# Design review: a nanobody against a putative Se/S carrier protein

Target sequence: MSYMEEYGLIAFSSRQHAIHFSDILKLAGCPVQLVSTPREISLGCGLSIKFPITLTSKVMKVYERYKHPITGFYHIRRIGNRTQIMRIPC

Starting nanobody (VHH): EVQLVESGGGVVQPGRSLRLSCAASGFSFKHFILHWVRQAPGKGLEWIGNISPIGSTDYNPSLKSLVTISRDDSTNTLYLQMNSLRAEDTAIYYCARENLVTGYFDYWGKGTLVTVSS

Predicted complex (target, then binder):
């Protein structure tokens, strides 16, 4: 049993875009959270949307329609005391 | 309780410009893609264009040079600017809200009539 936690992440450079898109996702029925962007992705000032990995396709479909500027899509996995970050093409 | 109310229609001479308004209430206007659609007498619905929550617009290619869509999220108002009006632009003009999930139009206004006539 190597994995402890796994989730999707949308990173933003604009706080206003992150907040705005998180509200859109909530209105679309996606239970998302605003979180600080991990330092491995951004050097300290970003806001991100955390979402259940099972909703990845629904979240990406909404993103493709709305096109808010993002830094990228990621899968985050915690394995013991390590964090793996995988960038997802979009 | 979702409402969309168009206004600004009327009789206008060919070659003139006209701006239509769509007042929205009962929903979170700033989070929705909004559309303009028209129906000329005896014809089907014709899509004019849309505007996204971030201000991105897309237009029917046949109308692209004649129309501009804008939005004001502080007043919950959608606008359609039409230039160089022609007799074939005579129609009832509707605003419509795009459902966030399905992409279909889920609410429509009652429309405002534009008549282009000398």
């Amino acid at each position: 049993m190597s994995y402890m936690e796994e989730y999707g992440l949308i990173a933003f450079s604009s706080r206003q875009h992150a907040i705005h898109f998180s509200d859109i996702l909530k209105l679309a029925g996606c239970p998302v959270q605003l979180v600080s962007t991990p330092r491995e992705i951004s050097l300290g000032c970003g806001l991100s949307i955390k979402f259940p990995i099972t909703l990845t396709s629904k979240v990406m479909k909404v993103y493709e329609r709305y096109k808010h500027p993002i830094t990228g899509f990621y899968h985050i996995r915690r394995i013991g005391n390590r964090t793996q970050i995988m960038r997802i093409p979009c | 309780e979702v409402q969309l109310v168009e206004s600004g229609g009327g009789v206008v001479q060919p070659g003139r410009s006209l701006r239509l308004s769509c007042a929205a209430s009962g929903f979170s206007f700033k989070h929705f893609i909004l559309h303009w659609v028209r129906q000329a007498p005896g014809k089907g619905l014709e899509w004019i264009g849309n505007i996204s929550p971030i201000g991105s617009t897309d237009y029917n290619p046949s109308l692209k040079s004649l129309v501009t869509i804008s939005r004001d999220d502080s007043t919950n108002t959608l606008y359609l600017q039409m230039n160089s009006l022609r007799a074939e632009d005579t129609a009832i003009y509707y605003c419509a809200r795009e459902n966030l999930v399905t992409g279909y139009f889920d609410y429509w206004g009652k429309g405002t009539l534009v008549t282009v006539s000398s």

The target is a putative Se/S carrier protein-like domain-containing protein from Eubacteriales, possibly a single domain of it. All structures and outcomes here are predictions, with no affinity measurements behind them. Residues are numbered sequentially along each chain, without an antibody numbering scheme.

The site is mostly helical. One stretch of the target presents His20, Asp23, Ile24, Leu27 and Ala28, and another presents Arg65 and Tyr66, followed by His68 in a loop.

In the starting binder's CDR1, Lys30 and His31 meet the first stretch and Ile33 meets the second. From CDR2, Pro53 bridges target Ile24 and Tyr66, and Ile54 rests on target His68. From CDR3, Glu98 forms a salt bridge with target Arg65, Leu100 touches target Leu27 and Tyr66, and Val101 covers target Ala28.

## I33F

The CDR1 swap I33F is predicted to be deleterious. Phenylalanine lies against target Arg65 and Tyr66 just as isoleucine does, so its extra bulk brings no new partner. The ring may fit less well, though the contacts do not show why. The starting design remains the current lead.

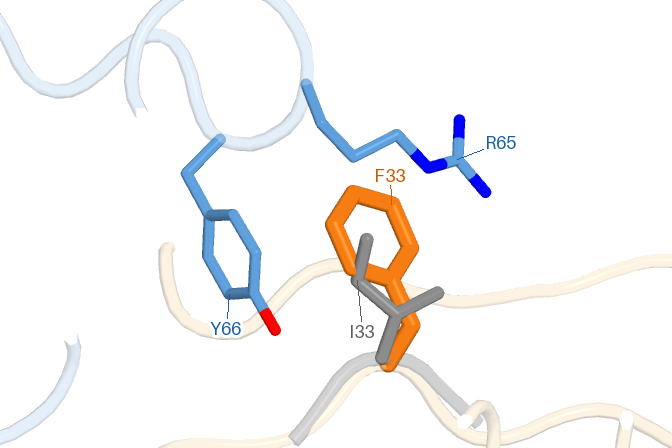
Binder swap I33F, with the old side chain in gray, the new one in orange, and target Arg65 and Tyr66 in blue. In every panel, a dashed line is a polar contact in that particular model; the text follows the consensus of the predictions, so the two can differ.

## K30R

K30R, also in CDR1, is expected to help, and this variant becomes the current lead. Both residues are positively charged and make a backbone hydrogen bond with target His20, so the contacts leave the gain unexplained.

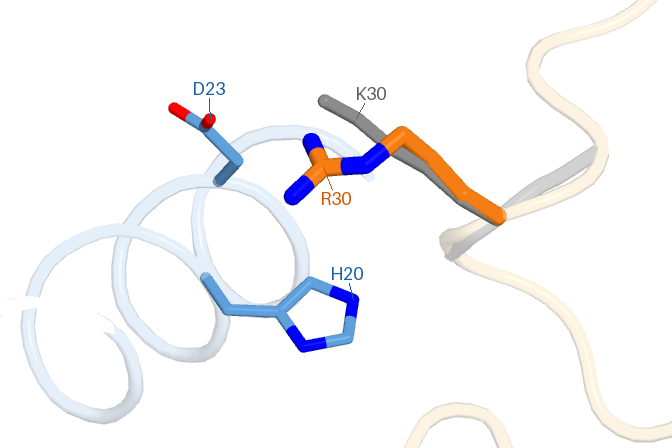
K30R beside target His20 and Asp23.

## H35E and L100W

Pairing H35E in CDR1 with L100W in CDR3 is predicted to be strongly deleterious. In the current lead, His35 grazes target Arg65 and Leu100 sits against target Leu27 and Tyr66. The variant cannot be placed reliably on the target. Tryptophan may be too large for that patch, but either swap could be responsible.

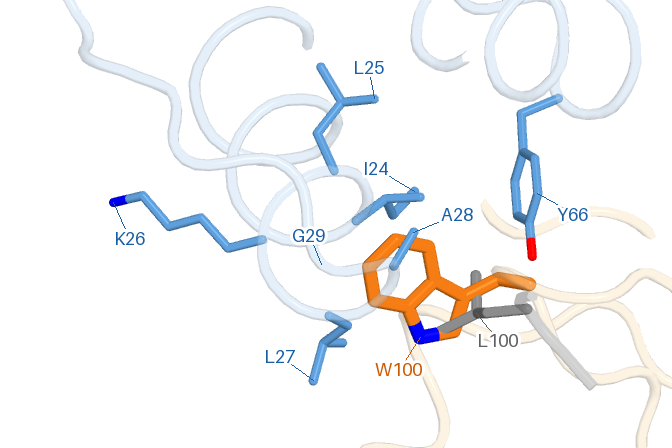
L100W, laid onto the earlier design's pose, near target Ile24, Leu27, Ala28 and Tyr66.

## I33F with Arg30 in place

Added to the current lead, I33F underperforms in silico. Old and new side chains again share target Arg65 and Tyr66, so the penalty does not appear to depend on whether binder position 30 holds lysine or arginine.

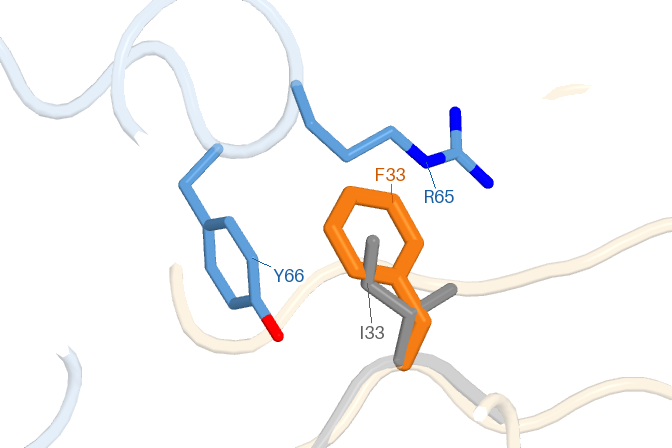
I33F against target Arg65 and Tyr66.

## H31Y and I54L

Together, H31Y in CDR1 and I54L in CDR2 are predicted to be neutral, and neither is kept. Tyr31 retains histidine's contacts with target His20, Asp23, Ile24 and Leu27 and adds a hydrogen bond to Asp23. Leu54 reaches target His17 as well as His68. Binder Pro53, however, loses target Ile24, which may offset these additions.

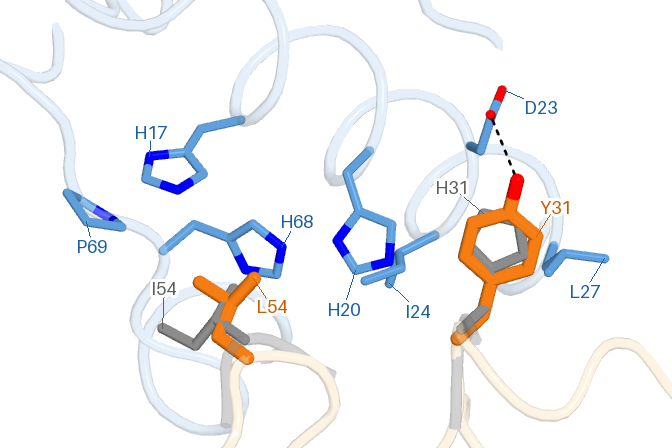
H31Y and I54L among target His17, His20, Asp23, Ile24, Leu27 and His68.

## R30N

R30N is expected to hurt, so Arg30 stays. The backbone hydrogen bond with target His20 survives, as it does with every residue tried here, and cannot explain their order. A long, positive side chain may suit the nearby target Asp23, although no salt bridge is modelled.

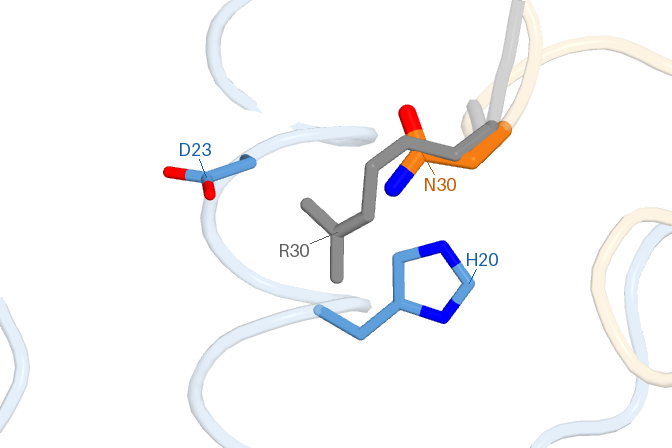
R30N near target His20 and Asp23.

## H31V and P53T

The variant carrying H31V and P53T underperforms the current lead in silico. Val31 keeps the hydrophobic target residues Ile24 and Leu27 but gives up His20 and Asp23. Thr53 preserves proline's contacts with target Ile24 and Tyr66 and adds a hydrogen bond to target His68. The cost could come from valine's shorter reach, from losing proline's rigidity in CDR2, or from both.

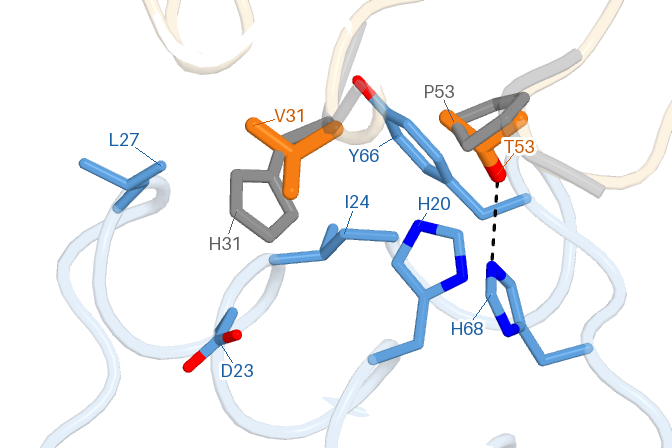
H31V and P53T with target His20, Asp23, Ile24, Leu27, Tyr66 and His68.

## H31K

On its own, H31K is predicted to be severely deleterious. His31 spreads across target His20, Asp23, Ile24 and Leu27, whereas the lysine variant has no dependable modelled position. Although lysine could in principle pair with the aspartate, this partly hydrophobic surface seems to prefer a flat ring, which also fits the tyrosine and valine variants.

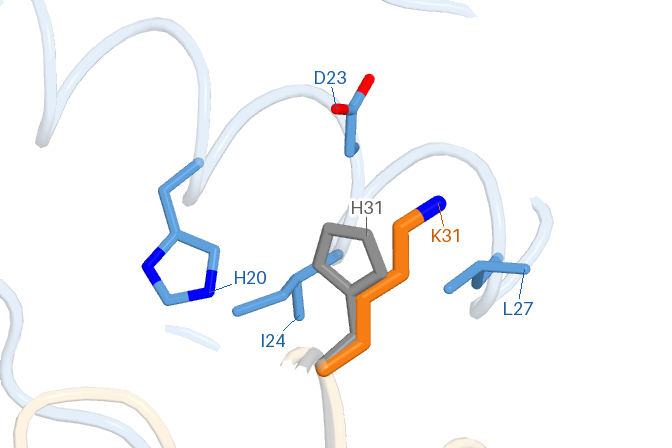
H31K, laid onto the earlier design's pose, with target His20, Asp23, Ile24 and Leu27.

## G103E

G103E in CDR3 is predicted to be beneficial and joins K30R in the current lead. Glycine has no consistent partner on the target, while glutamate lies against target Arg65. Binder Arg30 also gains packing against target His20. An acidic side chain plausibly suits the positive arginine, though the modelled contact is not a salt bridge.

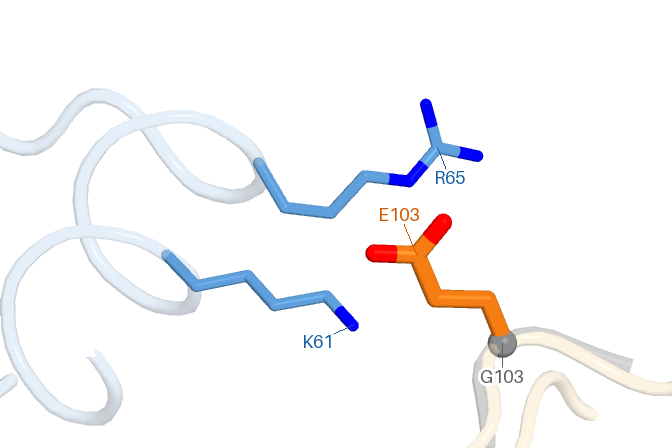
G103E near target Lys61 and Arg65.

## H31Y and L100P

Combining H31Y with L100P is expected to make little difference, and the current lead stands. Tyr31 again keeps histidine's partners and hydrogen bonds to target Asp23. Pro100 holds target Leu27 but trades Tyr66 for Ala28, and binder Glu103 comes away from target Arg65. Gains and losses may cancel.

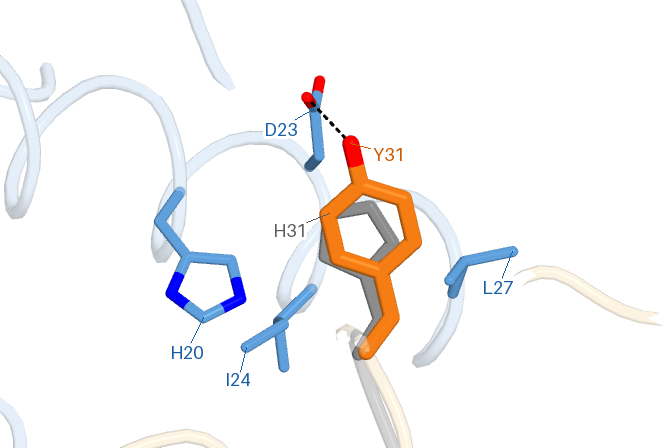
H31Y against target His20, Asp23, Ile24 and Leu27.

## I33F with Arg30 and Glu103 in place

In this setting, I33F is once more expected to hurt. Its target partners are still Arg65 and Tyr66. The same result in three backgrounds suggests a local preference for isoleucine's compact, branched shape.

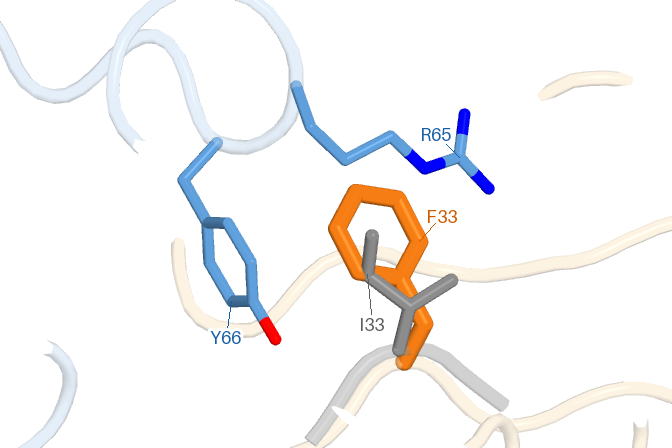
I33F beside target Arg65 and Tyr66.

## F32Y and E98M

With F32Y in CDR1 and E98M in CDR3, the variant underperforms badly in silico. In the current lead, Phe32 only brushes target Leu27, and Glu98 makes the salt bridge with target Arg65. No trustworthy complex emerges after the swaps. Uncharged methionine cannot form that bridge, which is a plausible cause, but this variant does not separate the two changes.

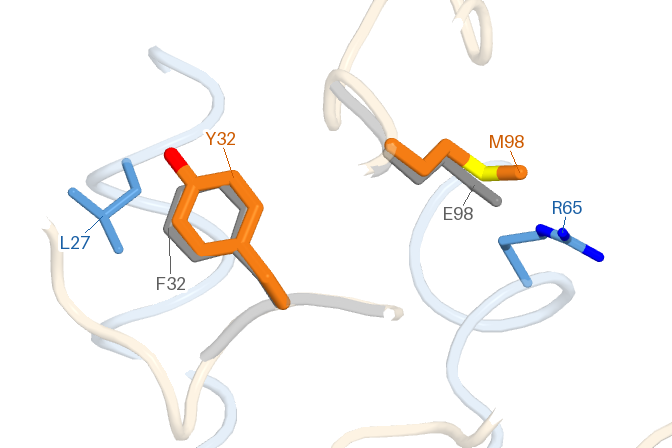
E98M and F32Y, laid onto the earlier design's pose, with target Leu27 and Arg65.

## F32Y and L100I

F32Y paired with L100I outperforms the current lead by a wide margin in silico, and both swaps are carried forward. Tyr32 settles against target Leu27, which phenylalanine only skims. Ile100 keeps target Leu27 and Tyr66 and adds Ile24, Ala28 and Val62, while binder Arg30 loses its packing against target His20.

Isoleucine is the same size as leucine but branches closer to the backbone, which may fit this hydrophobic patch better. Neither swap is tested alone, so the credit belongs to the pair. The result does make E98M the likelier problem in the previous variant.

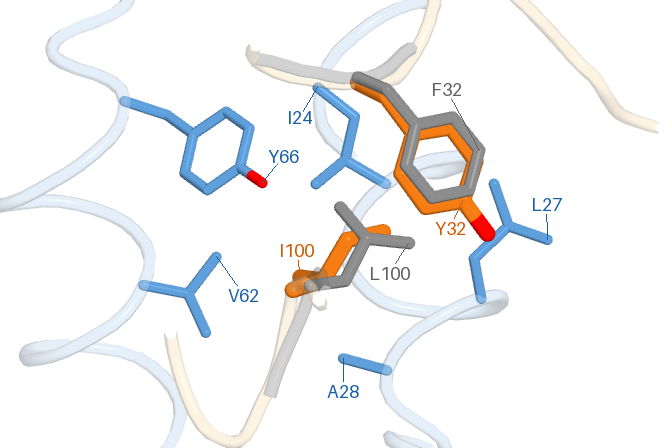
L100I and F32Y among target Ile24, Leu27, Ala28, Val62 and Tyr66.

## I33Y

I33Y is predicted to be strongly deleterious. Tyrosine keeps the contacts with target Arg65 and Tyr66 and even hydrogen bonds to the Arg65 backbone. As with phenylalanine, an aromatic ring seems poorly suited here, and the added bond does not compensate.

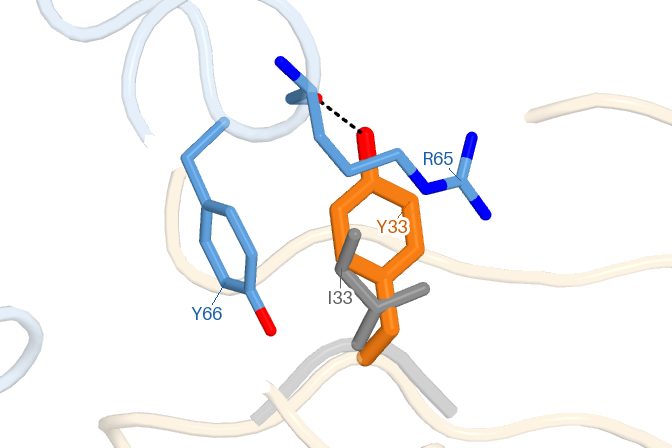
I33Y against target Arg65 and Tyr66.

## I54Q and V101L

Making I54Q in CDR2 along with V101L in CDR3 is expected to hurt considerably. Gln54 stays against target His68 and adds a hydrogen bond to it. Val101 touches target Ala28 and Lys58 in the current lead; leucine keeps Lys58, loses Ala28 and gains a backbone hydrogen bond with target Lys61. Binder Pro53 also loses target Ile24. The lost hydrophobic packing may outweigh the new polar contacts.

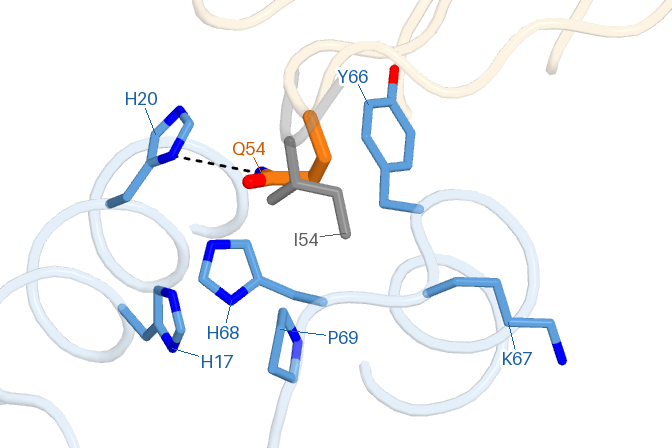
I54Q near target His17, His20, Tyr66, Lys67, His68 and Pro69.

## P53Q

The single swap P53Q underperforms sharply in silico. Proline sits against target Ile24 and Tyr66, and with glutamine the binder's placement becomes uncertain. A longer, flexible polar chain probably suits this hydrophobic spot poorly and may loosen CDR2. The smaller threonine keeps both contacts, although its variant also fares worse.

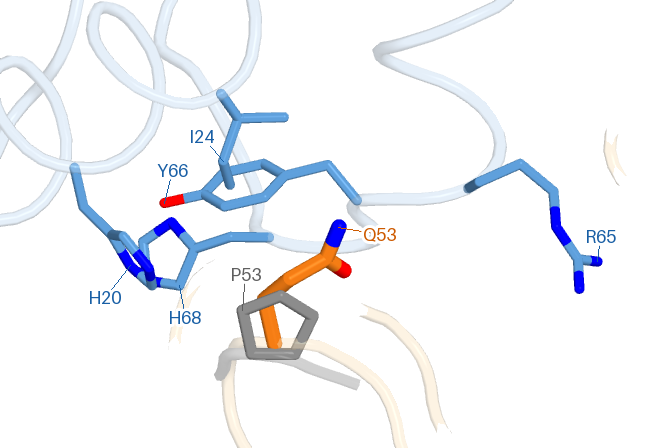
P53Q among target His20, Ile24, Arg65, Tyr66 and His68.

## Y32N and V101L

Y32N with V101L is predicted to be highly deleterious. The shorter Asn32 loses tyrosine's contact with target Leu27 and finds no steady replacement. Leu101 makes only glancing contact with valine's target partners, Ala28 and Lys58. Packing thins at both positions, so either swap may contribute.

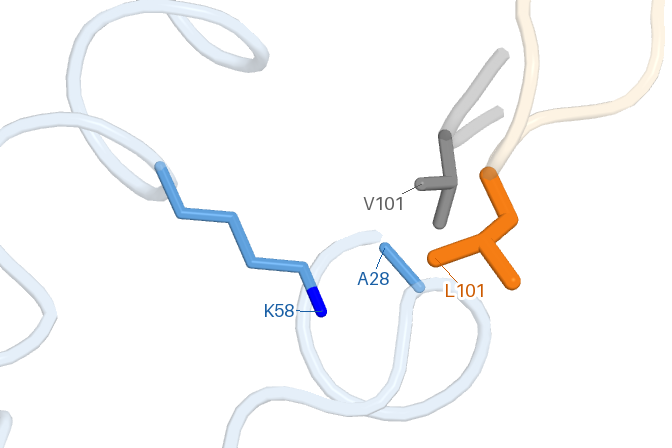
V101L beside target Ala28 and Lys58.

## N50E

N50E in CDR2 is predicted to be neutral and is not kept. Asparagine scarcely reaches target Arg65, whereas glutamate forms a salt bridge with it. Binder Glu98 and Glu103 already engage that arginine, so another acid may gain too little to repay the cost of shedding its bound water.

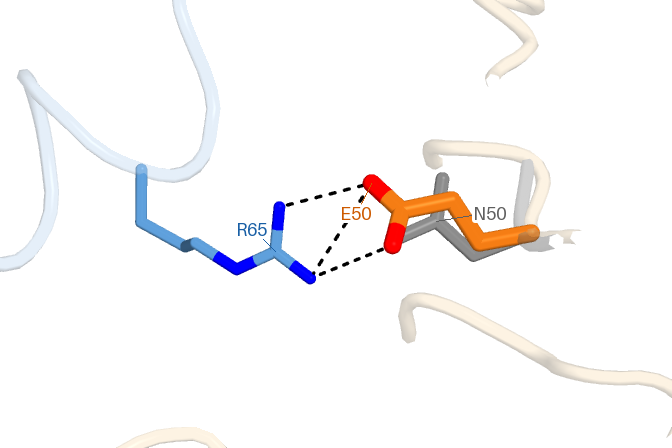
N50E with target Arg65.

## The design with K30R, F32Y, L100I and G103E

The best design overall carries these four swaps. It far outperforms the starting nanobody in silico, and its interface is predicted with confidence.

Final sequence: EVQLVESGGGVVQPGRSLRLSCAASGFSFRHYILHWVRQAPGKGLEWIGNISPIGSTDYNPSLKSLVTISRDDSTNTLYLQMNSLRAEDTAIYYCARENIVTEYFDYWGKGTLVTVSS

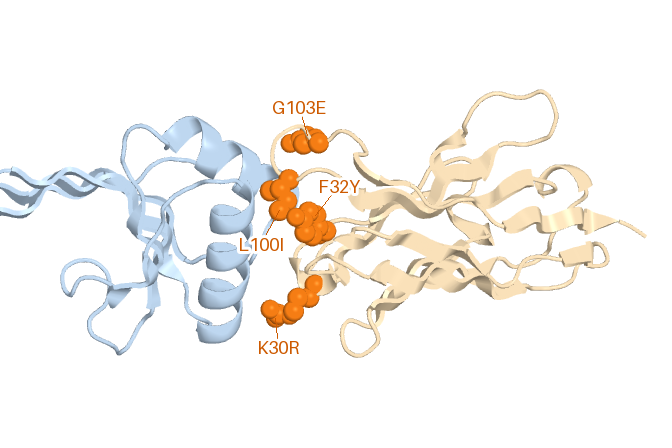
The whole final complex, with the target in pale blue, the binder in pale orange, and the side chains changed by K30R, F32Y, L100I and G103E as orange spheres.

## What this target wants from a binder

The predictions favor close-fitting hydrophobic cover over target Ile24, Leu27, Ala28, Val62 and Tyr66. Binder Ile100 spans this patch, with the aromatic Tyr32 alongside and the compact Ile33, Pro53 and Val101 around it. Binder Ile54 extends the cover to target His68. A ring appears to suit binder position 31, where histidine is retained and tyrosine is tolerated in paired swaps. Arginine is the best residue tried at binder position 30, for unclear reasons.

Around target Arg65, the models favor acidic partners: binder Glu98 for the salt bridge and Glu103 for added contact. A further acid at binder position 50 brings no predicted gain.

The predictions argue most directly against aromatics at binder position 33, lysine at 31, glutamine at 53 and asparagine at 30. H35E, L100W, E98M, I54Q, Y32N and V101L also deserve caution, though each is seen only in a pair. Across these variants, a new hydrogen bond or salt bridge is not enough to improve a design, and the models appear to favor side chains whose shape preserves and extends the packing.